The target is holo-[acyl-carrier-protein] synthase from a Tissierellia bacterium, an enzyme that activates acyl carrier protein by attaching its phosphopantetheine arm.

The target sequence is: MNIGVDLCHIPRVARLIERRPSFLSRFFTDQEQACFQGAQTVAAHFALKEAFAKALGTGVVGFDLIEVEVLRRDSGAPYILVHGRAKARLNEQGYEDILCSMSHEKDYAIGMVVLK

The starting design, a helical minibinder of 92 residues, is: GRAEQIALADRLVELAKQIDENPEREEELLKEFKSIYKELYRVFVADGNPSRDYMDAVIRQRAEALGVTDMVVLADAMMDGAEELAAELAAQ

Predicted starting complex, target first:
């Protein structure tokens, strides 16, 4: 079992969305982008992707963050699907489940991932 | 060698911080970031480890060691570096 947490500054994400045309397509699938309600949800999704990477380990490599897809259940709760190399790295370490949660308040979004 | 890898990775982390702190200079700073990103790759190749994935891991490890708490600017700049590197390698 391992855990990762990440904090993401919402105004910084809003600036990137405005100033960097490719930002969303670099890190988020079309399906993820359909879930976005504003910079706060983008920041929360990004924080979950980074929390996933931290939970696997800072030195674990070989995948892009777009391969870690953050989607929403009907309740609004996030869940993570991994693809390609990210899925391979998860399986190599023997984890079967990805648990996650996120929240945001004012200027910050937080994401937490537990691998088991 | 390893010392050179660390020095260049630390420079990339510092450039990402400068981009975040100085949005008006983003074009200039990002141009330098991409140049150093390609140079770092050439150092990894010369050291016998031509793996962008390992290089990106080293950059991320250095960001953590240097106290970076919000990765989004660095991650975006690294994608610019990776795209430029891929275009350069494809042209060879």
């Amino acid at each position: 079992m391992n855990i990762g947490v990440d904090l993401c500054h919402i105004p910084r994400v809003a600036r990137l969305i405005e100033r960097r045309p490719s930002f969303l397509s670099r890190f988020f699938t079309d399906q993820e982008q359909a879930c976005f309600q504003g910079a706060q949800t983008v920041a929360a999704h990004f924080a979950l992707k980074e929390a996933f990477a931290k939970a696997l380990g800072t030195g674990v490599v070989g995948f892009d963050l777009i391969e870690v897809e953050v989607l929403r259940r009907d309740s609004g709760a996030p869940y993570i699907l991994v693809h390609g190399r990210a899925k391979a790295r998860l399986n190599e370490q023997g984890y079967e489940d990805i648990l996650c949660s996120m929240s945001h308040e004012k200027d910050y979004a937080i994401g937490m991932v537990v691998l088991k | 060698g390893r010392a050179e890898q660390i020095a260049l990775a630390d420079r990339l982390v510092e450039l990402a911080k400068q981009i975040d702190e100085n949005p008006e200079r983003e074009e200039e700073l990002l141009k330098e970031f991409k140049s150093i990103y390609k140079e770092l790759y050439r150092v990894f190749v010369a050291d016998g480890n031509p793996s962008r994935d390992y290089m990106d891991a080293v950059i991320r490890q250095r960001a953590e060691a240097l106290g970076v708490t919000d990765m989004v600017v660095l991650a975006d700049a690294m994608m610019d570096g990776a795209e430029e590197l891929a275009a350069e390698l494809a042209a060879q």

The site on the target combines a hydrophobic patch, including Leu16, Phe23, Phe27 and Phe46, with a basic border of Arg12, Arg15, Arg19, Arg20 and Arg26. It also takes in the strand from Asp6 to His9, Glu50, the loop from Val60 to Gly62, and Arg85. The binder lays helix 4 across the patch, while helices 1 and 2 meet the border and helix 3 reaches the loop. All structures and outcomes described here come from computation, not from experimental measurement. Each trial makes one substitution in the working design, the best design up to that point.

The first trial, Val72Trp in helix 4, is predicted to diminish binding severely. The valine nestles among the target's Arg12, Leu16, Phe23 and Phe46, whereas the tryptophan variant cannot be placed reliably on the target. The likely reason is that a pocket fitted to valine has no room for an indole ring. Val72 stays.

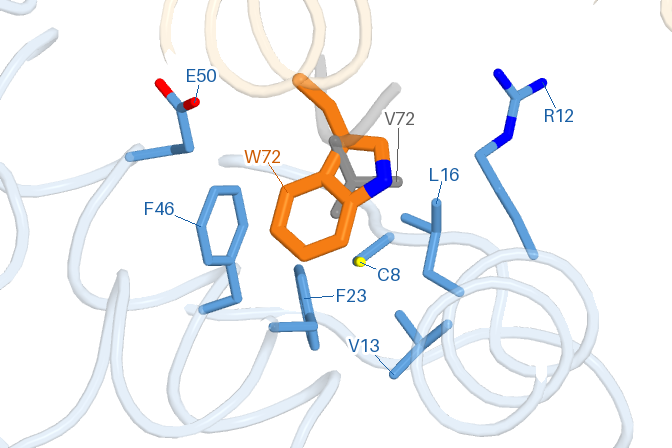
Val72Trp, with the old side chain in gray, the new one in orange, and target residues including Arg12, Leu16, Phe23 and Phe46 in blue. Here and below, any dashes link polar atoms that lie close in one sampled model; a bond that most other predictions lack is treated as absent in the text.

With Asp53Gly, in helix 3, predicted binding is essentially unchanged. The aspartate lies against the target's Gly62 and forms a salt bridge with Arg85, while glycine only grazes Val61 and Gly62. The bridge appears dispensable, although new contacts elsewhere, such as binder Tyr54 with target Val60, may compensate. The substitution is not adopted.

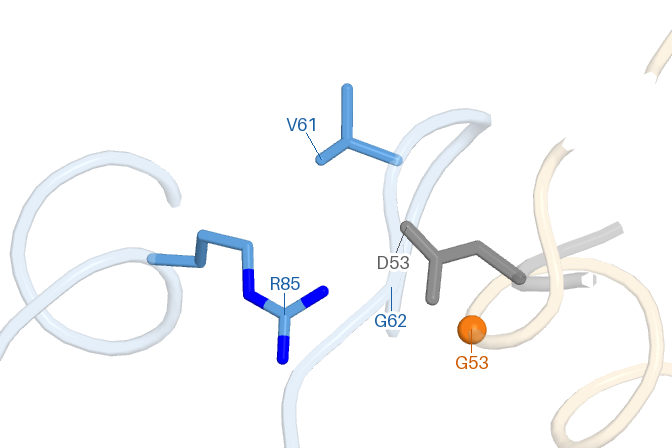
Asp53Gly beside the target's Val61, Gly62 and Arg85.

Asp70Leu, in the loop before helix 4, is predicted to diminish binding sharply. The aspartate forms a hydrogen bond with the backbone of target His9 and pairs with Arg12. Leucine can do neither and finds no lasting contact. The binder also shifts on the target, which suggests that the carboxylate helps to fix its position. Asp70 is retained.

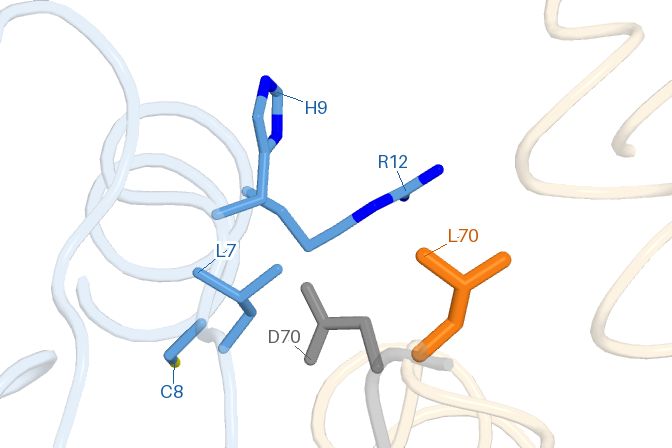
Asp70Leu with the target's Leu7, Cys8, His9 and Arg12.

Met79Glu, in helix 4, is predicted to boost binding. Like methionine, glutamate rests against the target's Arg26 and Phe27, and elsewhere binder Arg60 gains contact with target Val60. An acid may suit the arginine-rich surroundings, but it forms no salt bridge and comes near the target's similarly charged Asp64, so the contacts explain the gain only in part. Glu79 enters the working design.

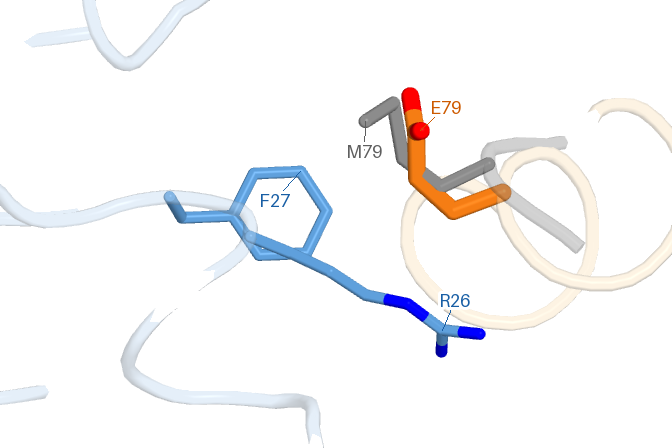
Met79Glu against the target's Arg26 and Phe27.

The charge reversal Glu64Arg, in helix 3, leaves predicted binding about where it was. In the working design the glutamate only brushes target Lys54, and arginine has no consistent partner. A side chain so loosely engaged can probably carry either charge. The working design keeps Glu64.

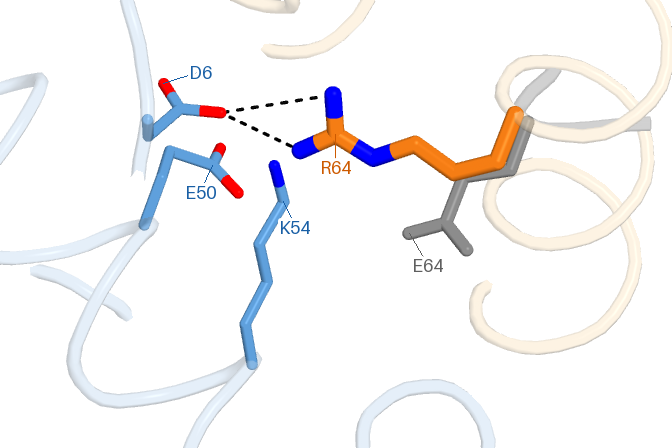
Glu64Arg with the target's Asp6, Glu50 and Lys54.

In helix 4, Ala75Tyr is predicted to diminish binding. Alanine touches target Phe27; tyrosine also reaches Phe46, Leu65 and Glu50, forming a hydrogen bond with the glutamate. However, Glu50 loses its salt bridge with binder Arg60 and its contact with binder Met71. The ring seems to displace interactions worth more than those it adds, and it is set aside.

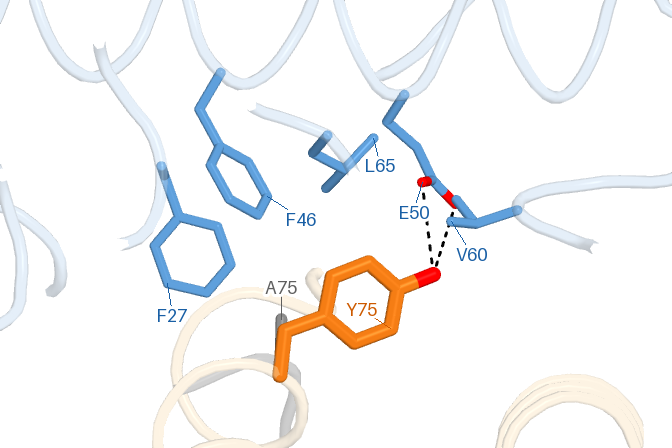
Ala75Tyr among the target's Phe27, Phe46, Glu50, Val60 and Leu65.

Asp20Glu, in helix 1, makes no appreciable difference to predicted binding. Aspartate pairs with the target's Arg12 and Arg15, whereas the longer glutamate holds only Arg12. The backbone hydrogen bond from binder Pro23 to target Arg19 is among other contacts lost, so this edge of the interface apparently tolerates some rearrangement. Asp20 remains.

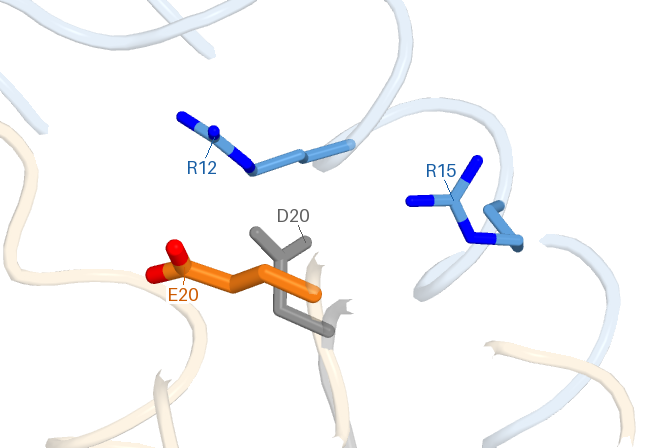
Asp20Glu beside the target's Arg12 and Arg15.

Ala75Ile returns to helix 4 and is predicted to diminish binding. Isoleucine extends beyond target Phe27 to Phe46 and Glu50, but binder Met71 again parts from Glu50, and binder Arg60 from target Val60. Since an aromatic and an aliphatic replacement both fare worse than alanine, bulk is the probable common cause. Ala75 is kept.

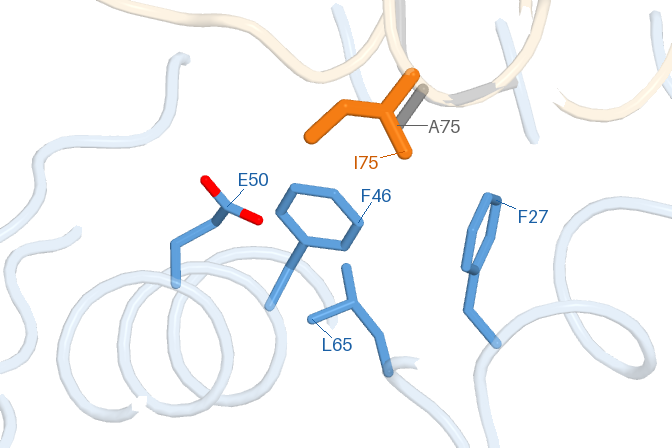
Ala75Ile among the target's Phe27, Phe46, Glu50 and Leu65.

In helix 3, Asp56Asn is predicted to boost binding. Neither side chain makes a persistent contact with the target, so direct interactions do not account for the result. The amide preserves the shape of aspartate while removing its charge, which might ease longer-range repulsion from an acid such as target Asp64. Asn56 is carried forward with Glu79.

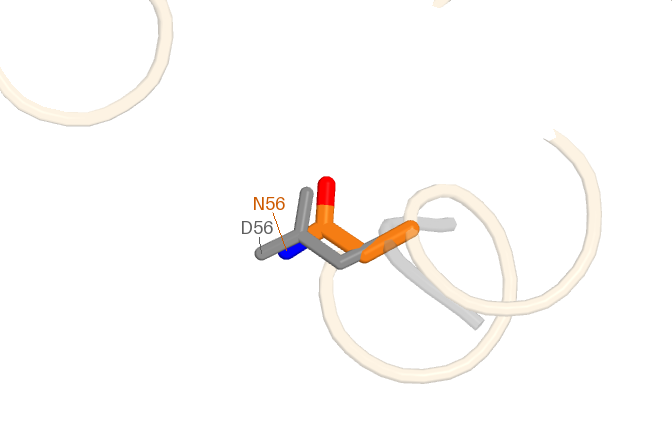
Asp56Asn on the binder, with no target residue near enough to be drawn.

Predicted binding holds level with Leu30Trp, in helix 2. Leucine scarcely reaches target Arg20, while tryptophan lies against it. At the same time binder Asp76 loses its salt bridge with that arginine, so the new packing may simply replace one interaction with another. The substitution is not taken up.

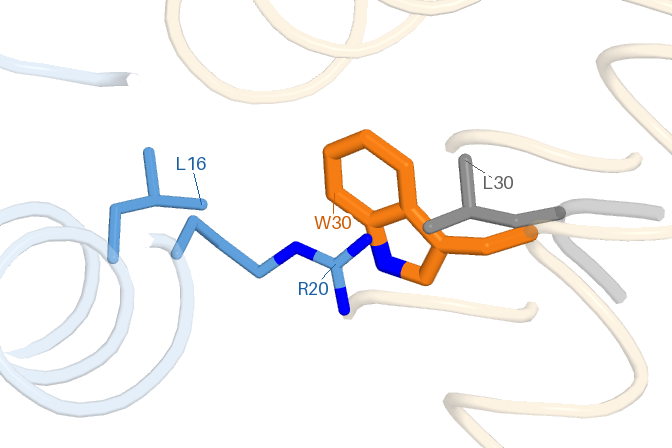
Leu30Trp near the target's Leu16 and Arg20.

Thr69Val, in the loop before helix 4, is predicted to diminish binding. Threonine makes only glancing contact with the target's Asp6 and Leu7, and valine makes none that lasts. The neighbours change more: binder Asp70 loses its contact with target Cys8 and its hydrogen bond to the His9 backbone, and binder Val72 leaves target Arg12. Because valine has nearly the shape of threonine, the hydroxyl may be what holds this loop in position. Thr69 stays.

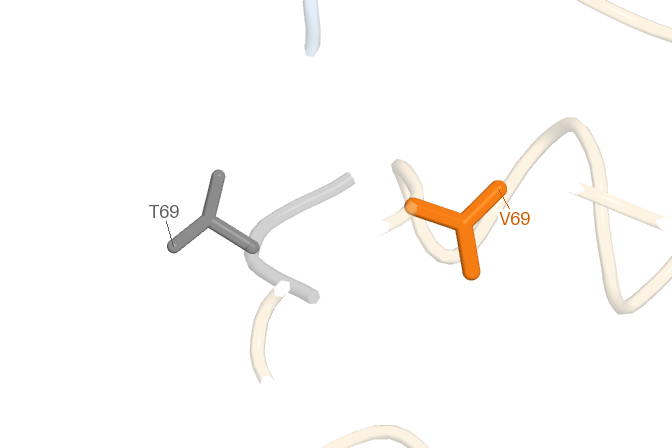
Thr69Val, with the old binder laid onto the new pose and no target residue close enough to show.

Back in helix 2, Leu30Lys is predicted to diminish binding. Where leucine hardly meets target Arg20, lysine brings a positive charge up against it, and the salt bridge from binder Glu26 to that arginine disappears. The larger tryptophan is tolerated here, so charge is a likelier cause than size. Leu30 is retained.

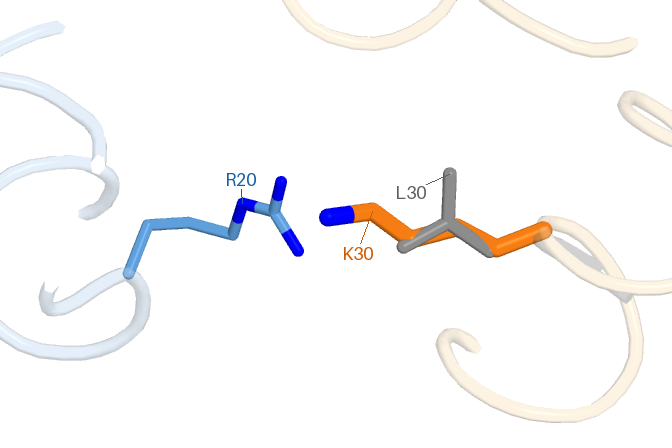
Leu30Lys beside the target's Arg20.

Asp76Trp, in helix 4, is predicted to diminish binding. Aspartate touches the target's Leu16 and Phe23, forms salt bridges with Arg20 and Arg26, and makes a backbone hydrogen bond to Arg26. Tryptophan spreads over Leu16, Arg20, Phe23 and Phe27 but gives up those polar links, and Arg20 exchanges binder Asp80 for binder Glu27. Hydrophobic contact apparently does not repay the disruption of this charged network, and Asp76 is kept.

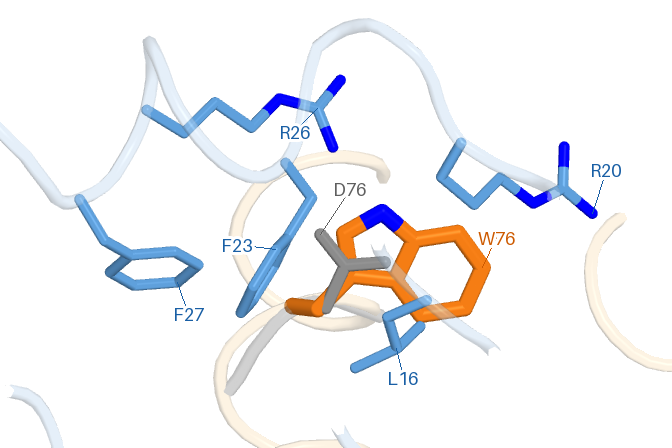
Asp76Trp among the target's Leu16, Arg20, Phe23, Arg26 and Phe27.

The charge reversal Asp53Lys, in helix 3, is predicted to diminish binding greatly. The aspartate's salt bridge with target Arg85 gives way to a close approach of positive charges, although lysine also pairs with the target's Asp64 and Glu67 and touches Gly62 and Phe63. Glycine loses the same bridge without evident cost, so the harm probably comes from what lysine introduces, whether repulsion or bulk. Asp53 remains.

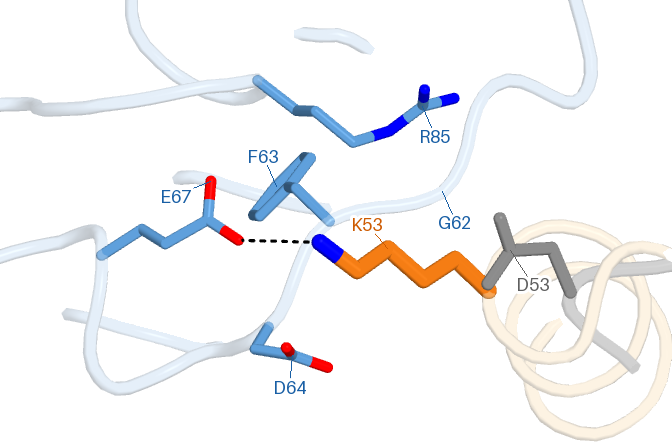
Asp53Lys with the target's Gly62, Phe63, Asp64, Glu67 and Arg85.

Thr69Tyr revisits the loop before helix 4 and is predicted to diminish binding. Threonine skims the target's Asp6 and Leu7, and tyrosine only Asp6, a difference too small to explain the outcome. Taken with the valine result, it suggests that the loop prefers a small side chain with a hydroxyl near the backbone. The working design keeps Thr69.

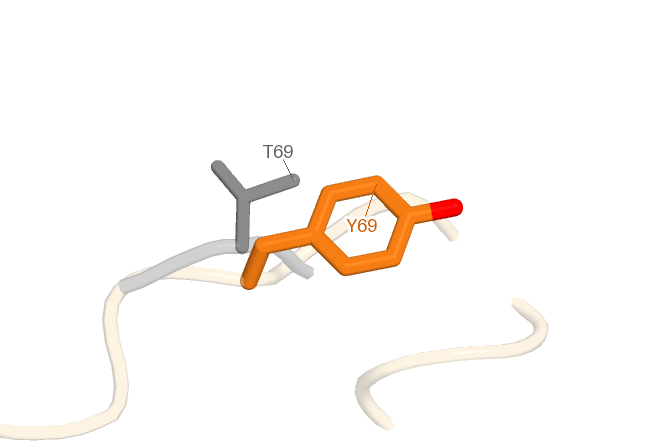
Thr69Tyr on the binder, with no target residue within drawing range.

Glu26Met, in helix 2, has little effect on predicted binding. The glutamate's salt bridges with the target's Arg19 and Arg20 are replaced by packing against the same residues, and the binder's Pro23 and Leu30 also settle against them. Arginine offers a hydrocarbon stem as well as a charge, which may make the two arrangements comparable. Glu26 is left in place.

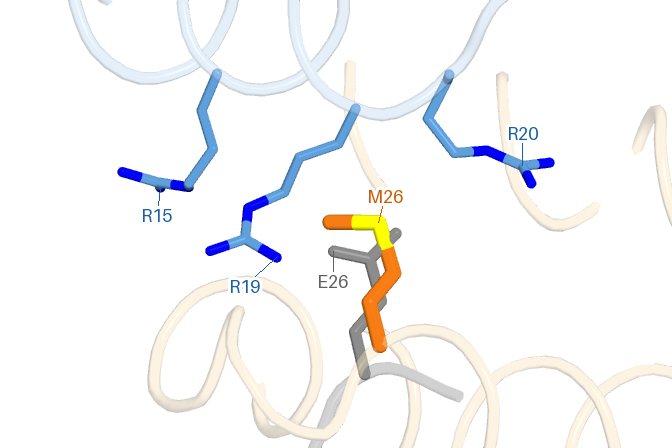
Glu26Met near the target's Arg15, Arg19 and Arg20.

In helix 1, Ile19Trp is predicted to boost binding. Isoleucine has no regular contact with the target, whereas tryptophan reaches its Leu16 and Arg20. The indole plausibly fills open space at the edge of the hydrophobic patch while leaving the salt bridges to Arg20 intact. Binder Glu79 also no longer sits close to target Asp64, which may contribute. Trp19 joins the working design.

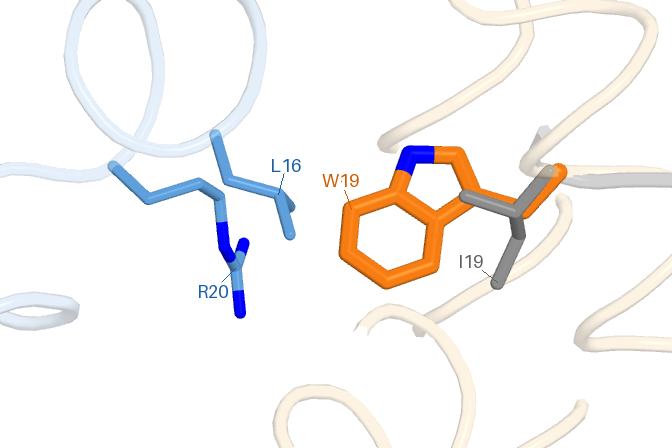
Ile19Trp against the target's Leu16 and Arg20.

The best design overall thus carries Ile19Trp, Asp56Asn and Met79Glu. Together they are predicted to boost binding greatly over the starting design, and the interface is modelled with confidence.

The final sequence is: GRAEQIALADRLVELAKQWDENPEREEELLKEFKSIYKELYRVFVADGNPSRDYMNAVIRQRAEALGVTDMVVLADAMEDGAEELAAELAAQ

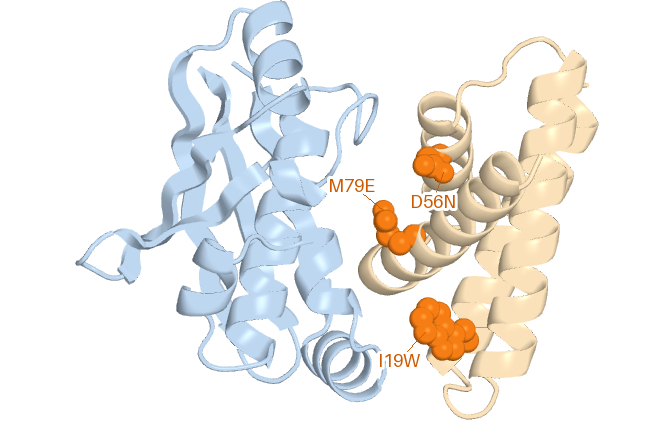
The whole final complex, with the target in pale blue, the binder in pale orange, and the substituted Trp19, Asn56 and Glu79 as orange spheres.

The predictions favor a binder that meets this target's hydrophobic patch with small side chains and its basic border with acids. Helix 4 and the preceding loop carry the interface. Binder Val72 fits among the target's Leu16, Phe23 and Phe46, and binder Ala75 lies against target Phe27. Binder Asp70 holds the target's His9 backbone and Arg12, apparently supported by its neighbour Thr69, while binder Asp76 engages the target's Arg20 and Arg26. The binder's Asp80 and Glu83 join that network, though their contributions are untested. Around this core, the favored binder residues are a large aromatic at position 19, glutamate at 79 and a neutral amide at 56. Positions 20, 26 and 64 tolerate the alternatives tried.

The predictions disfavor added bulk at binder positions 72 and 75, hydrophobic replacements for the acids at 70 and 76, and valine or tyrosine at 69. They also disfavor positive charge at 30 and 53, where it faces target arginines. Additional contact appears to help where it reaches open space and leaves the existing salt bridges and hydrogen bonds in place.